# Exploring a minibinder interface with a DUF427 protein

The target is a DUF427 domain-containing protein from Actinomycetota.

Target sequence: MSNTIELKTHEGLVKVLIGAVVIAESESAIQLLEGNLPACFYFPPGDVSSDLLTASTAVTHCPYKGNARYWHVTVDGVTHEDIVWAYDSPILSVSPIAGYMSFYNNRVQVVGLSK

Starting binder: NPLLPGFEAVARLLSEKKGVVRQNGEESEYGLYRFFAPGIYIFLIPVRDENGREDFWVIIIRPNYMKIHIFDSFEEAERFYREESIRIAEERRR

Structure prediction before any mutation:
Amino acid sequence: MSNTIELKTHEGLVKVLIGAVVIAESESAIQLLEGNLPACFYFPPGDVSSDLLTASTAVTHCPYKGNARYWHVTVDGVTHEDIVWAYDSPILSVSPIAGYMSFYNNRVQVVGLSK
Amino acid sequence: NPLLPGFEAVARLLSEKKGVVRQNGEESEYGLYRFFAPGIYIFLIPVRDENGREDFWVIIIRPNYMKIHIFDSFEEAERFYREESIRIAEERRR
């Protein structure tokens, strides 16, 4: 019981910004909580500004979520490396986030978190 | 890349995996689930990674969330599953 993963639907609009630029905006984000880690929001890929993204070669592995691939984001001429990730083929129990994109909370601003 | 729209869809996939993949004997006997109401399920499933390491997952599904508890022993997972099943059932009896 020391390892838990929780997926929750989020009510309301959530935005992700770098500076003044909105890079994601969704009413369909899924909140994921893993153990004692801060919550992460996962966004449908159609709600992310794909024209600001460039594919990375980085890949990481989570024993519970599978392989993650990454993107860079370029805003105002500044490239933020490996700041977006997604699990395309997550392990079955986390399949609701398949293809959804998430961002490092300490490198972006997330707006719309009620409460 | 089709996006699965909800936690009920996960419950259906988990049910189909157990019903469709009836392994010859050993692990299907430890796969458990219980339906309580539309959108409310509990599962106990073995999960094996590519290296053959096996964990036992108790998955609780409700309409707006899903919670996964991961155990490295079947006995602990089964105890948790039974206790949670009783709690959910009692919560609903009123």

All structures and binding changes here are computed, reflecting how a prediction model rates each variant's interface, and none is measured.

## The pairing strand and its surroundings

Trial 1 changes the binder's W to F at position 57 and N to R at position 64, and predicted affinity rises. F57 keeps the tryptophan's packing against target Y64 and I91, though not S93. In a binder loop, R64 retains the backbone hydrogen bonds to target T9 and adds a salt bridge to target E11. The charge pairing plausibly helps, but neither replacement is tested alone. Both enter the running best.

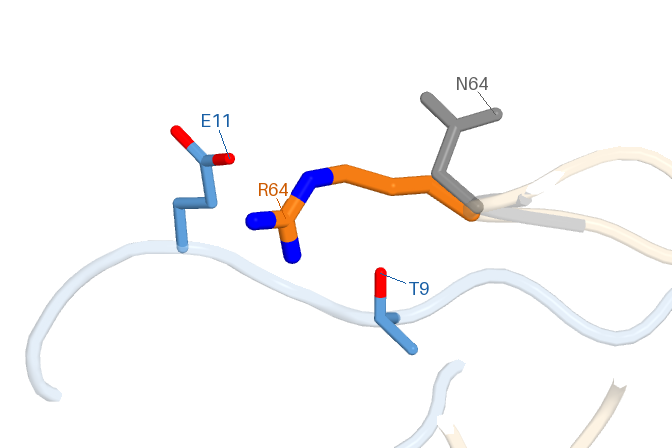
N to R at position 64, with the old side chain gray, the new one orange, and target T9 and E11 blue. In every panel, a dashed line is a polar contact in that particular model; the text goes by what most predictions agree on, which may be fewer bonds.

Trial 2, I to M at position 68 and I to S at position 70, ranks far worse. Both sit on the binder strand that pairs with the target's N-terminal strand, and their backbone hydrogen bonds to target I5 and N3 survive. M68 trades target S93 for Y64, while S70 adds hydrogen bonds but stops packing against target N3. Polar contacts seem a poor substitute for the isoleucines' hydrophobic fit.

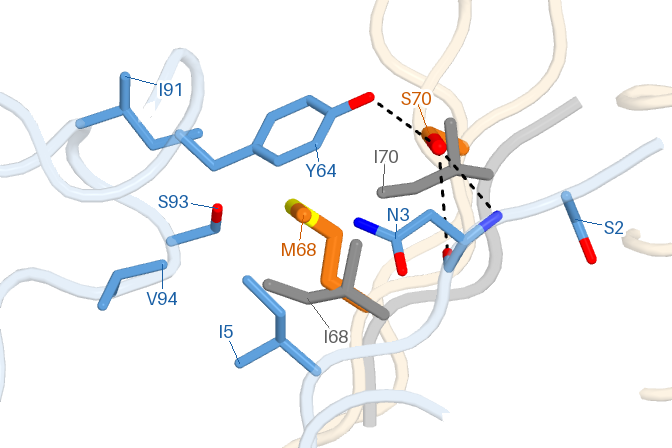
I to M at position 68 and I to S at position 70, near target N3, I5, Y64 and S93.

With F to D at position 7 and R to W at position 64, trial 3 has much lower predicted affinity. F7, on the binder's first helix, had covered target L7, K8, T9 and P96. Aspartate would put a charge on that partly nonpolar patch, and tryptophan cannot form the salt bridge. No reliable pose emerges, so these explanations remain inferences.

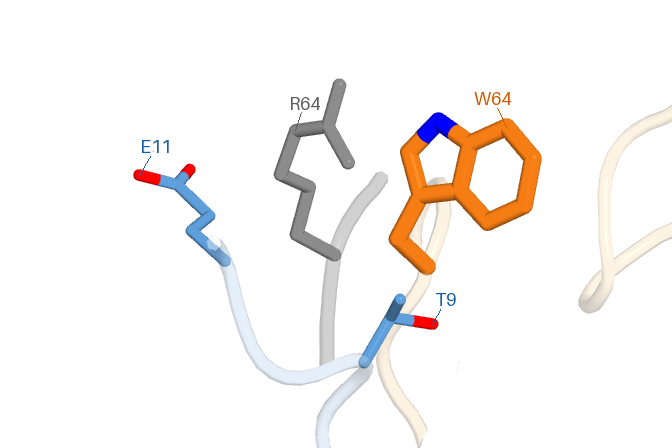
R to W at position 64, with target T9 and E11.

Trial 4 tries I to R at position 68 and I to V at position 70, and predicted affinity falls sharply. R68 hydrogen-bonds to target N3, S93 and the Y64 backbone, while V70's backbone bond moves from target N3 to S2. Burying a charge may cost more than the new bonds repay, and the strand's end may be pairing less well.

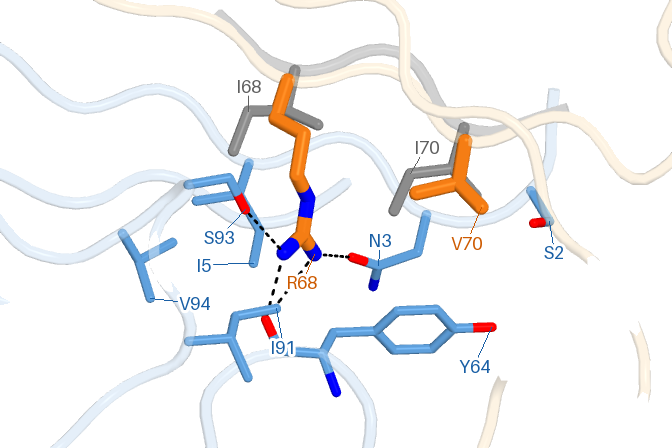
I to R at position 68 and I to V at position 70, among target S2, N3, I5, Y64 and S93.

## The first helix and the strand's side chains

In trial 5, L to I at position 13 and K to L at position 17 are predicted to impair binding. These residues, in the helix and the following loop, touch target L92 both before and after. Binder Q23 loses its contact with target I91, but the contacts offer no clear explanation.

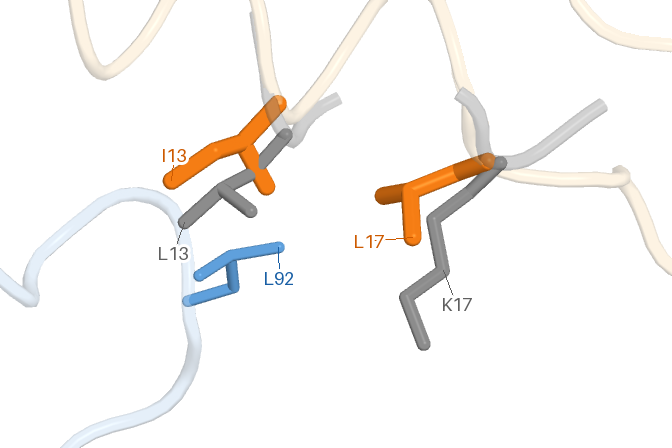
L to I at position 13 and K to L at position 17, beside target L92.

Trial 6 makes H to S at position 69 and I to N at position 70, and ranks worse. S69 hydrogen-bonds to target T4 where histidine packed against it. N70 keeps its backbone bond but gives up packing on target N3 and Y64. The binder shifts, taking its F7 off target L7, K8 and T9, which suggests that this strand's side chains help position the distant helix.

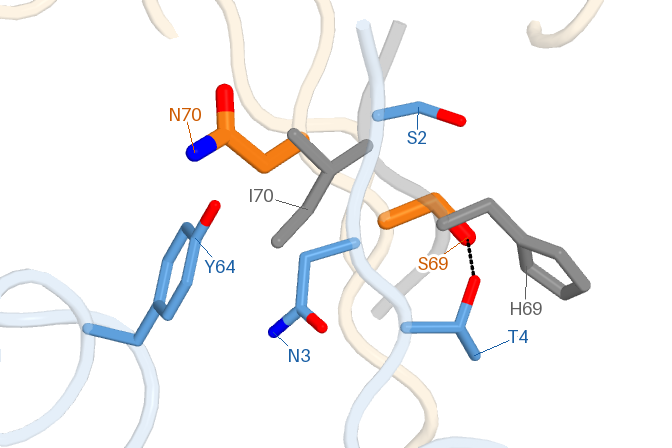
H to S at position 69 and I to N at position 70, with target N3, T4 and Y64.

Predicted affinity is far lower in trial 7, with L to F at position 14 and K to D at position 67. Binder L14 had rested on target L92, and K67 had lain across target T4 and E6. The variant cannot be placed with confidence. Phenylalanine may crowd the helix contact, and aspartate may repel target E6.

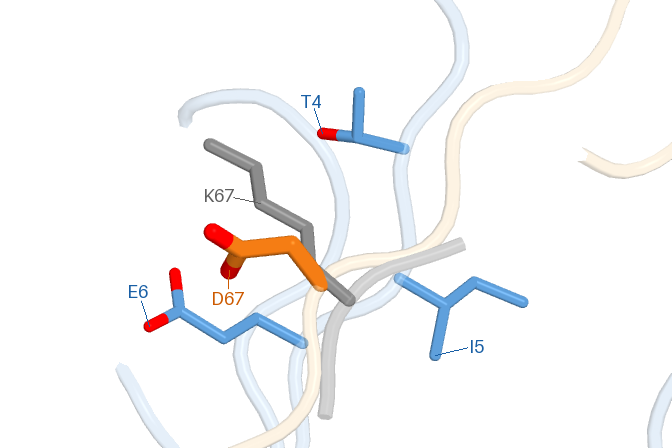
K to D at position 67, laid onto the earlier design's pose beside target T4, I5 and E6.

Trial 8 pairs L to F at position 13 with H to R at position 69, and predicted affinity falls. F13 still meets target L92, and R69 adds a hydrogen bond to its packing on target T4. Elsewhere, binder Y65 gains a bond to target E6 and F7 leaves target K8. These small changes do not readily account for the result.

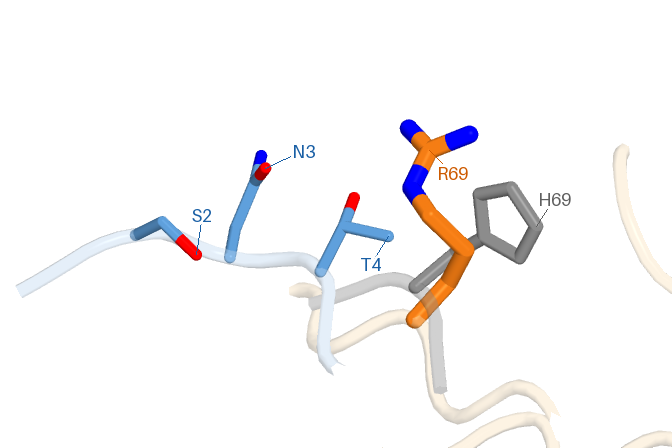
H to R at position 69, near target S2, N3 and T4.

Trial 9, F to L at position 7 and K to R at position 17, ranks worse. The leucine only grazes target P96, whereas the ring also spanned target L7, K8 and T9. R17 has no lasting hold on target L92. Leucine may be too small for its patch, though either loss could matter.

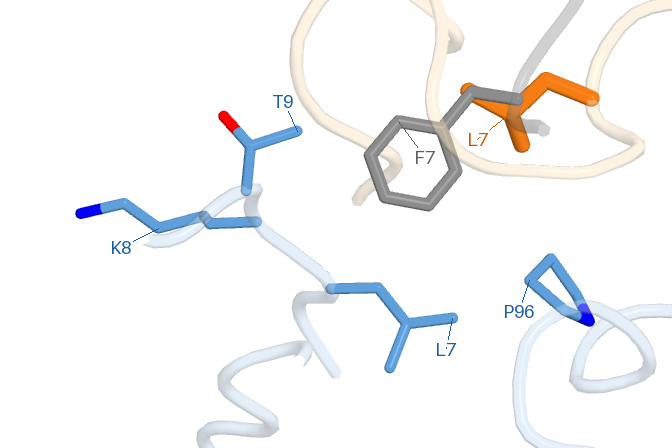
F to L at position 7, facing target L7, K8, T9 and P96.

## The sheet face and the loop before the pairing strand

Trial 10 brings I to V at position 59 and I to L at position 70, and is predicted to impair binding severely. Binder I59, on the strand next to the pairing strand, had just brushed target S93, while I70 packed on target N3 and Y64. There is no trustworthy pose to inspect. Even conservative replacements may disturb a sheet, and leucine favors strands less than the beta-branched isoleucine does.

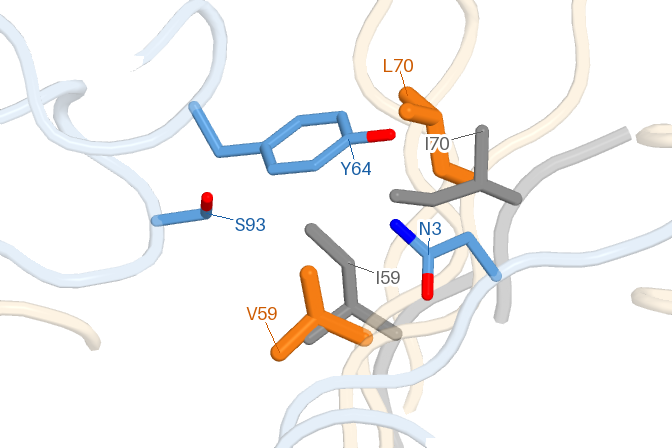
I to V at position 59 and I to L at position 70, with target N3, Y64 and S93.

F to M at position 57 and I to Q at position 68 make trial 11 rank far worse. M57 abandons target Y64 and I91 and merely skims S93. Q68 stays against target I5 but swaps packing on S93 for a hydrogen bond. Losing the ring and adding a polar group probably weaken the same hydrophobic cluster.

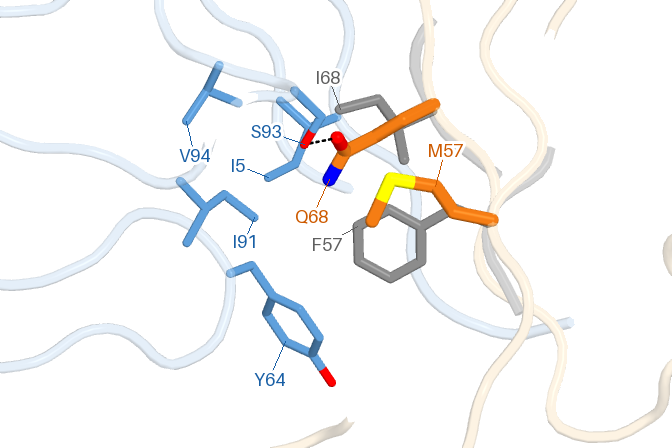
F to M at position 57 and I to Q at position 68, around target I5, Y64, I91 and S93.

In trial 12, L to H at position 14 and R to E at position 64 give much lower predicted affinity. The model finds no convincing arrangement. Histidine would bring polarity to the contact with target L92, and glutamate could turn the attraction to target E11 into repulsion.

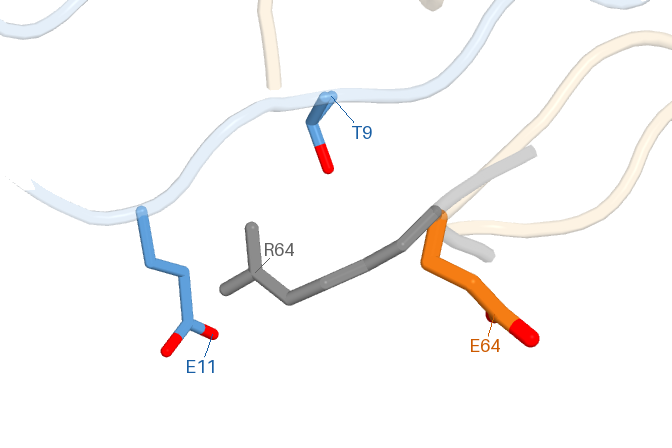
R to E at position 64, with target T9 and E11.

## The binder's first strands and N-terminal region

Trial 13 introduces Q to H at position 23 and E to V at position 26, and predicted affinity rises sharply. On the binder's first strand, H23 keeps packing on target I91 and exchanges a hydrogen bond to the target P63 backbone for bonds to target S89 and the backbones of S89 and P90. On the second strand, V26 packs on target I91, where glutamate had no stable contact. Binder N24 also gains a bond to the target S89 backbone.

The pair appears to grip this target loop by covering its exposed isoleucine and satisfying the polar groups beside it. The credit cannot be divided, and both replacements join the running best.

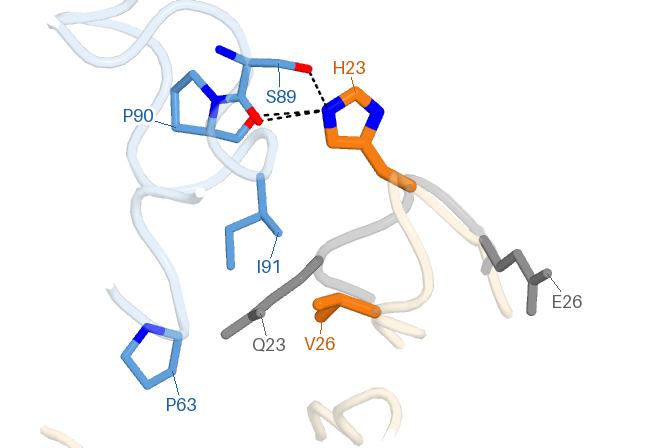
Q to H at position 23 and E to V at position 26, with the old binder laid onto the new pose near target P63, S89, P90 and I91.

Trial 14, P to L at position 2 and H to Y at position 69, leaves predicted affinity about the same. Neither residue at binder position 2 engages the target steadily. Y69 keeps target T4 and reaches M1, but binder H23 loses a bond to target S89, and F57 and I70 lose some packing. Gains and losses may cancel, and the running best stands.

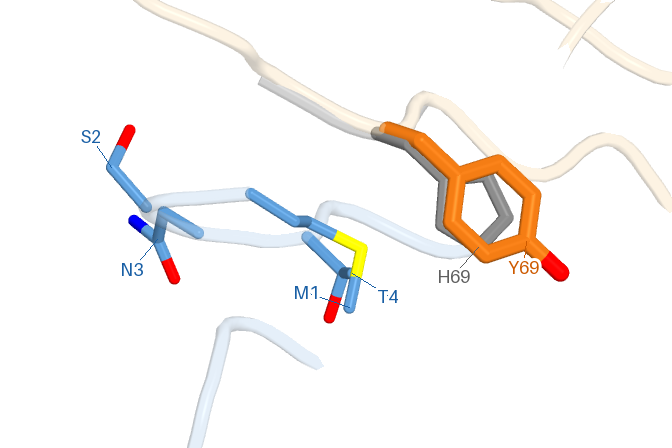
H to Y at position 69, beside target M1 through T4.

With L to P at position 3 and S to H at position 28, trial 15 ranks worse. Position 3, in the binder's opening loop, has no consistent target contact either way, and H28 on the second strand only brushes target L92 and S93. Binder K17 leaves target L92, F57 leaves S93, and H23 loses a bond to S89, so the harm may be indirect.

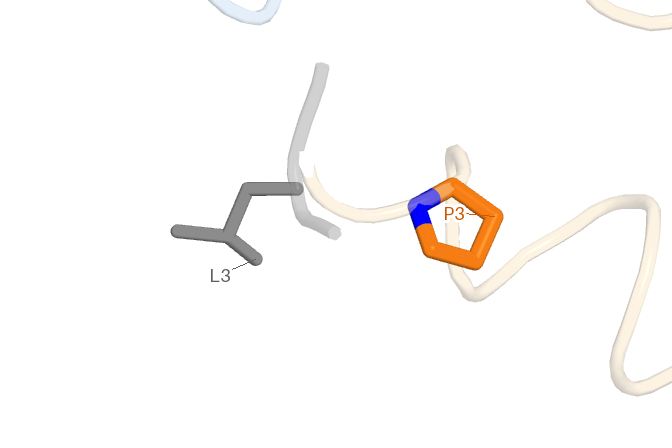
L to P at position 3, with the old binder laid onto the new pose and no target residue close enough to draw.

Trial 16 changes L to F at position 3 and L to A at position 4, and predicted affinity falls steeply. Neither leucine had a steady target contact, nor does A4. Binder F3 now covers target L7, K8, T9 and P96, but the pose shifts and F7 loses target L7, K8 and T9. The new ring seems to compete for an occupied patch.

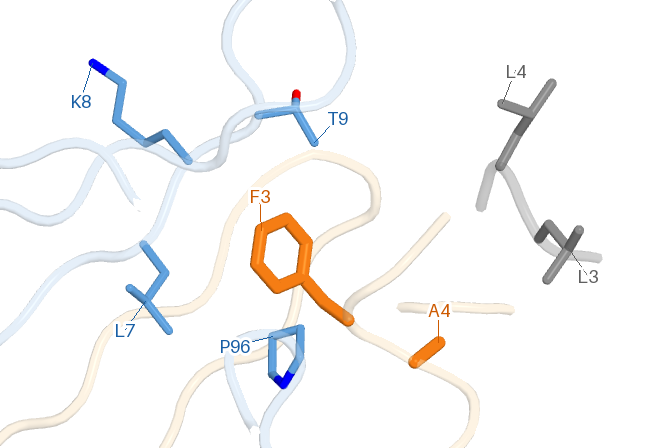
L to F at position 3 and L to A at position 4, with the old binder laid onto the new pose by target L7, K8, T9 and P96.

In trial 17, V to I at position 10 and L to I at position 14 rank about level with the running best. Along the binder helix, I10 keeps target P96 and adds L92, and I14 stays on L92, while binder L13 lets go of it. Similar hydrophobic coverage seems simply to be redistributed, and the replacements are not kept.

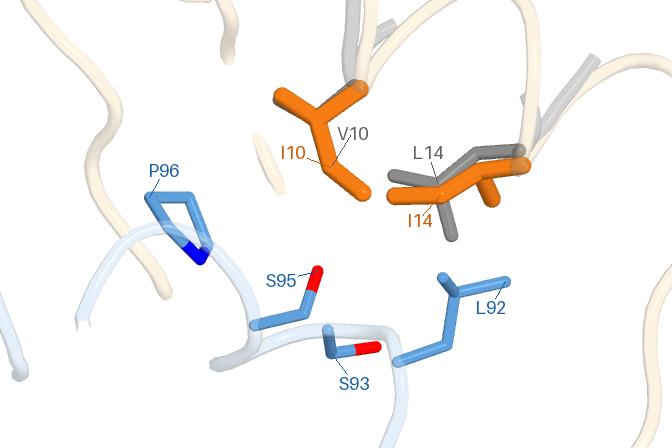
V to I at position 10 and L to I at position 14, near target L92 and P96.

Trial 18 combines F to W at position 7 with N to T at position 24, and ranks far worse. W7 covers the same target residues as phenylalanine. T24, in a binder loop, loses the asparagine's hydrogen bonds to target S89, and neighboring H23 loses its bonds to target S89 and P90. That broken network is a likely cause, although the larger ring may contribute.

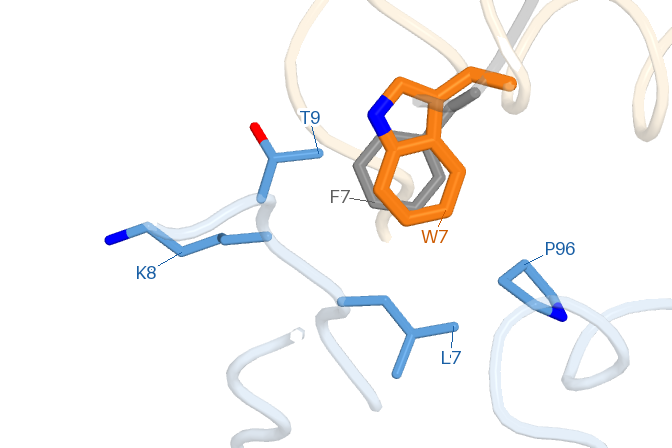
F to W at position 7, against target L7, K8, T9 and P96.

## What the target wants

The best design overall comes from trial 13 and carries H23, V26, F57 and R64. It ranks far better than the start, and its interface is predicted with confidence.

Final binder: NPLLPGFEAVARLLSEKKGVVRHNGVESEYGLYRFFAPGIYIFLIPVRDENGREDFFVIIIRPRYMKIHIFDSFEEAERFYREESIRIAEERRR

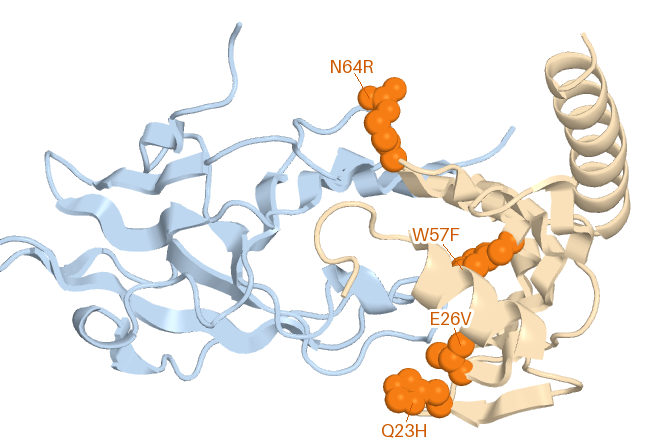
The whole final complex, with the target pale blue, the binder pale orange, and side chains that differ from the start as orange spheres.

Since replacements come in pairs, preferences at single positions are tentative. The predictions favor a strand whose backbone at binder positions 64, 66, 68 and 70 pairs with target T9, L7, I5 and N3. They favor isoleucine at 68 and 70, and an aromatic F57 against target Y64 and I91. Binder K67 and R64 suit the nearby target E6 and E11, although the E11 salt bridge is not evident in the final model.

On the binder helix, the predictions favor F7 over target L7, K8, T9 and P96, with aliphatic side chains at 10, 13 and 14 covering target P96 and L92. At the target's S89 to I91 loop, they favor hydrogen bonding from binder H23 and N24 alongside a hydrophobic V26.

By the same predictions, a binder should avoid polar or charged side chains at 68 and 70, acids at 7, 64 and 67, a competing ring at 3, and changes that undo the hydrogen bonds around target S89.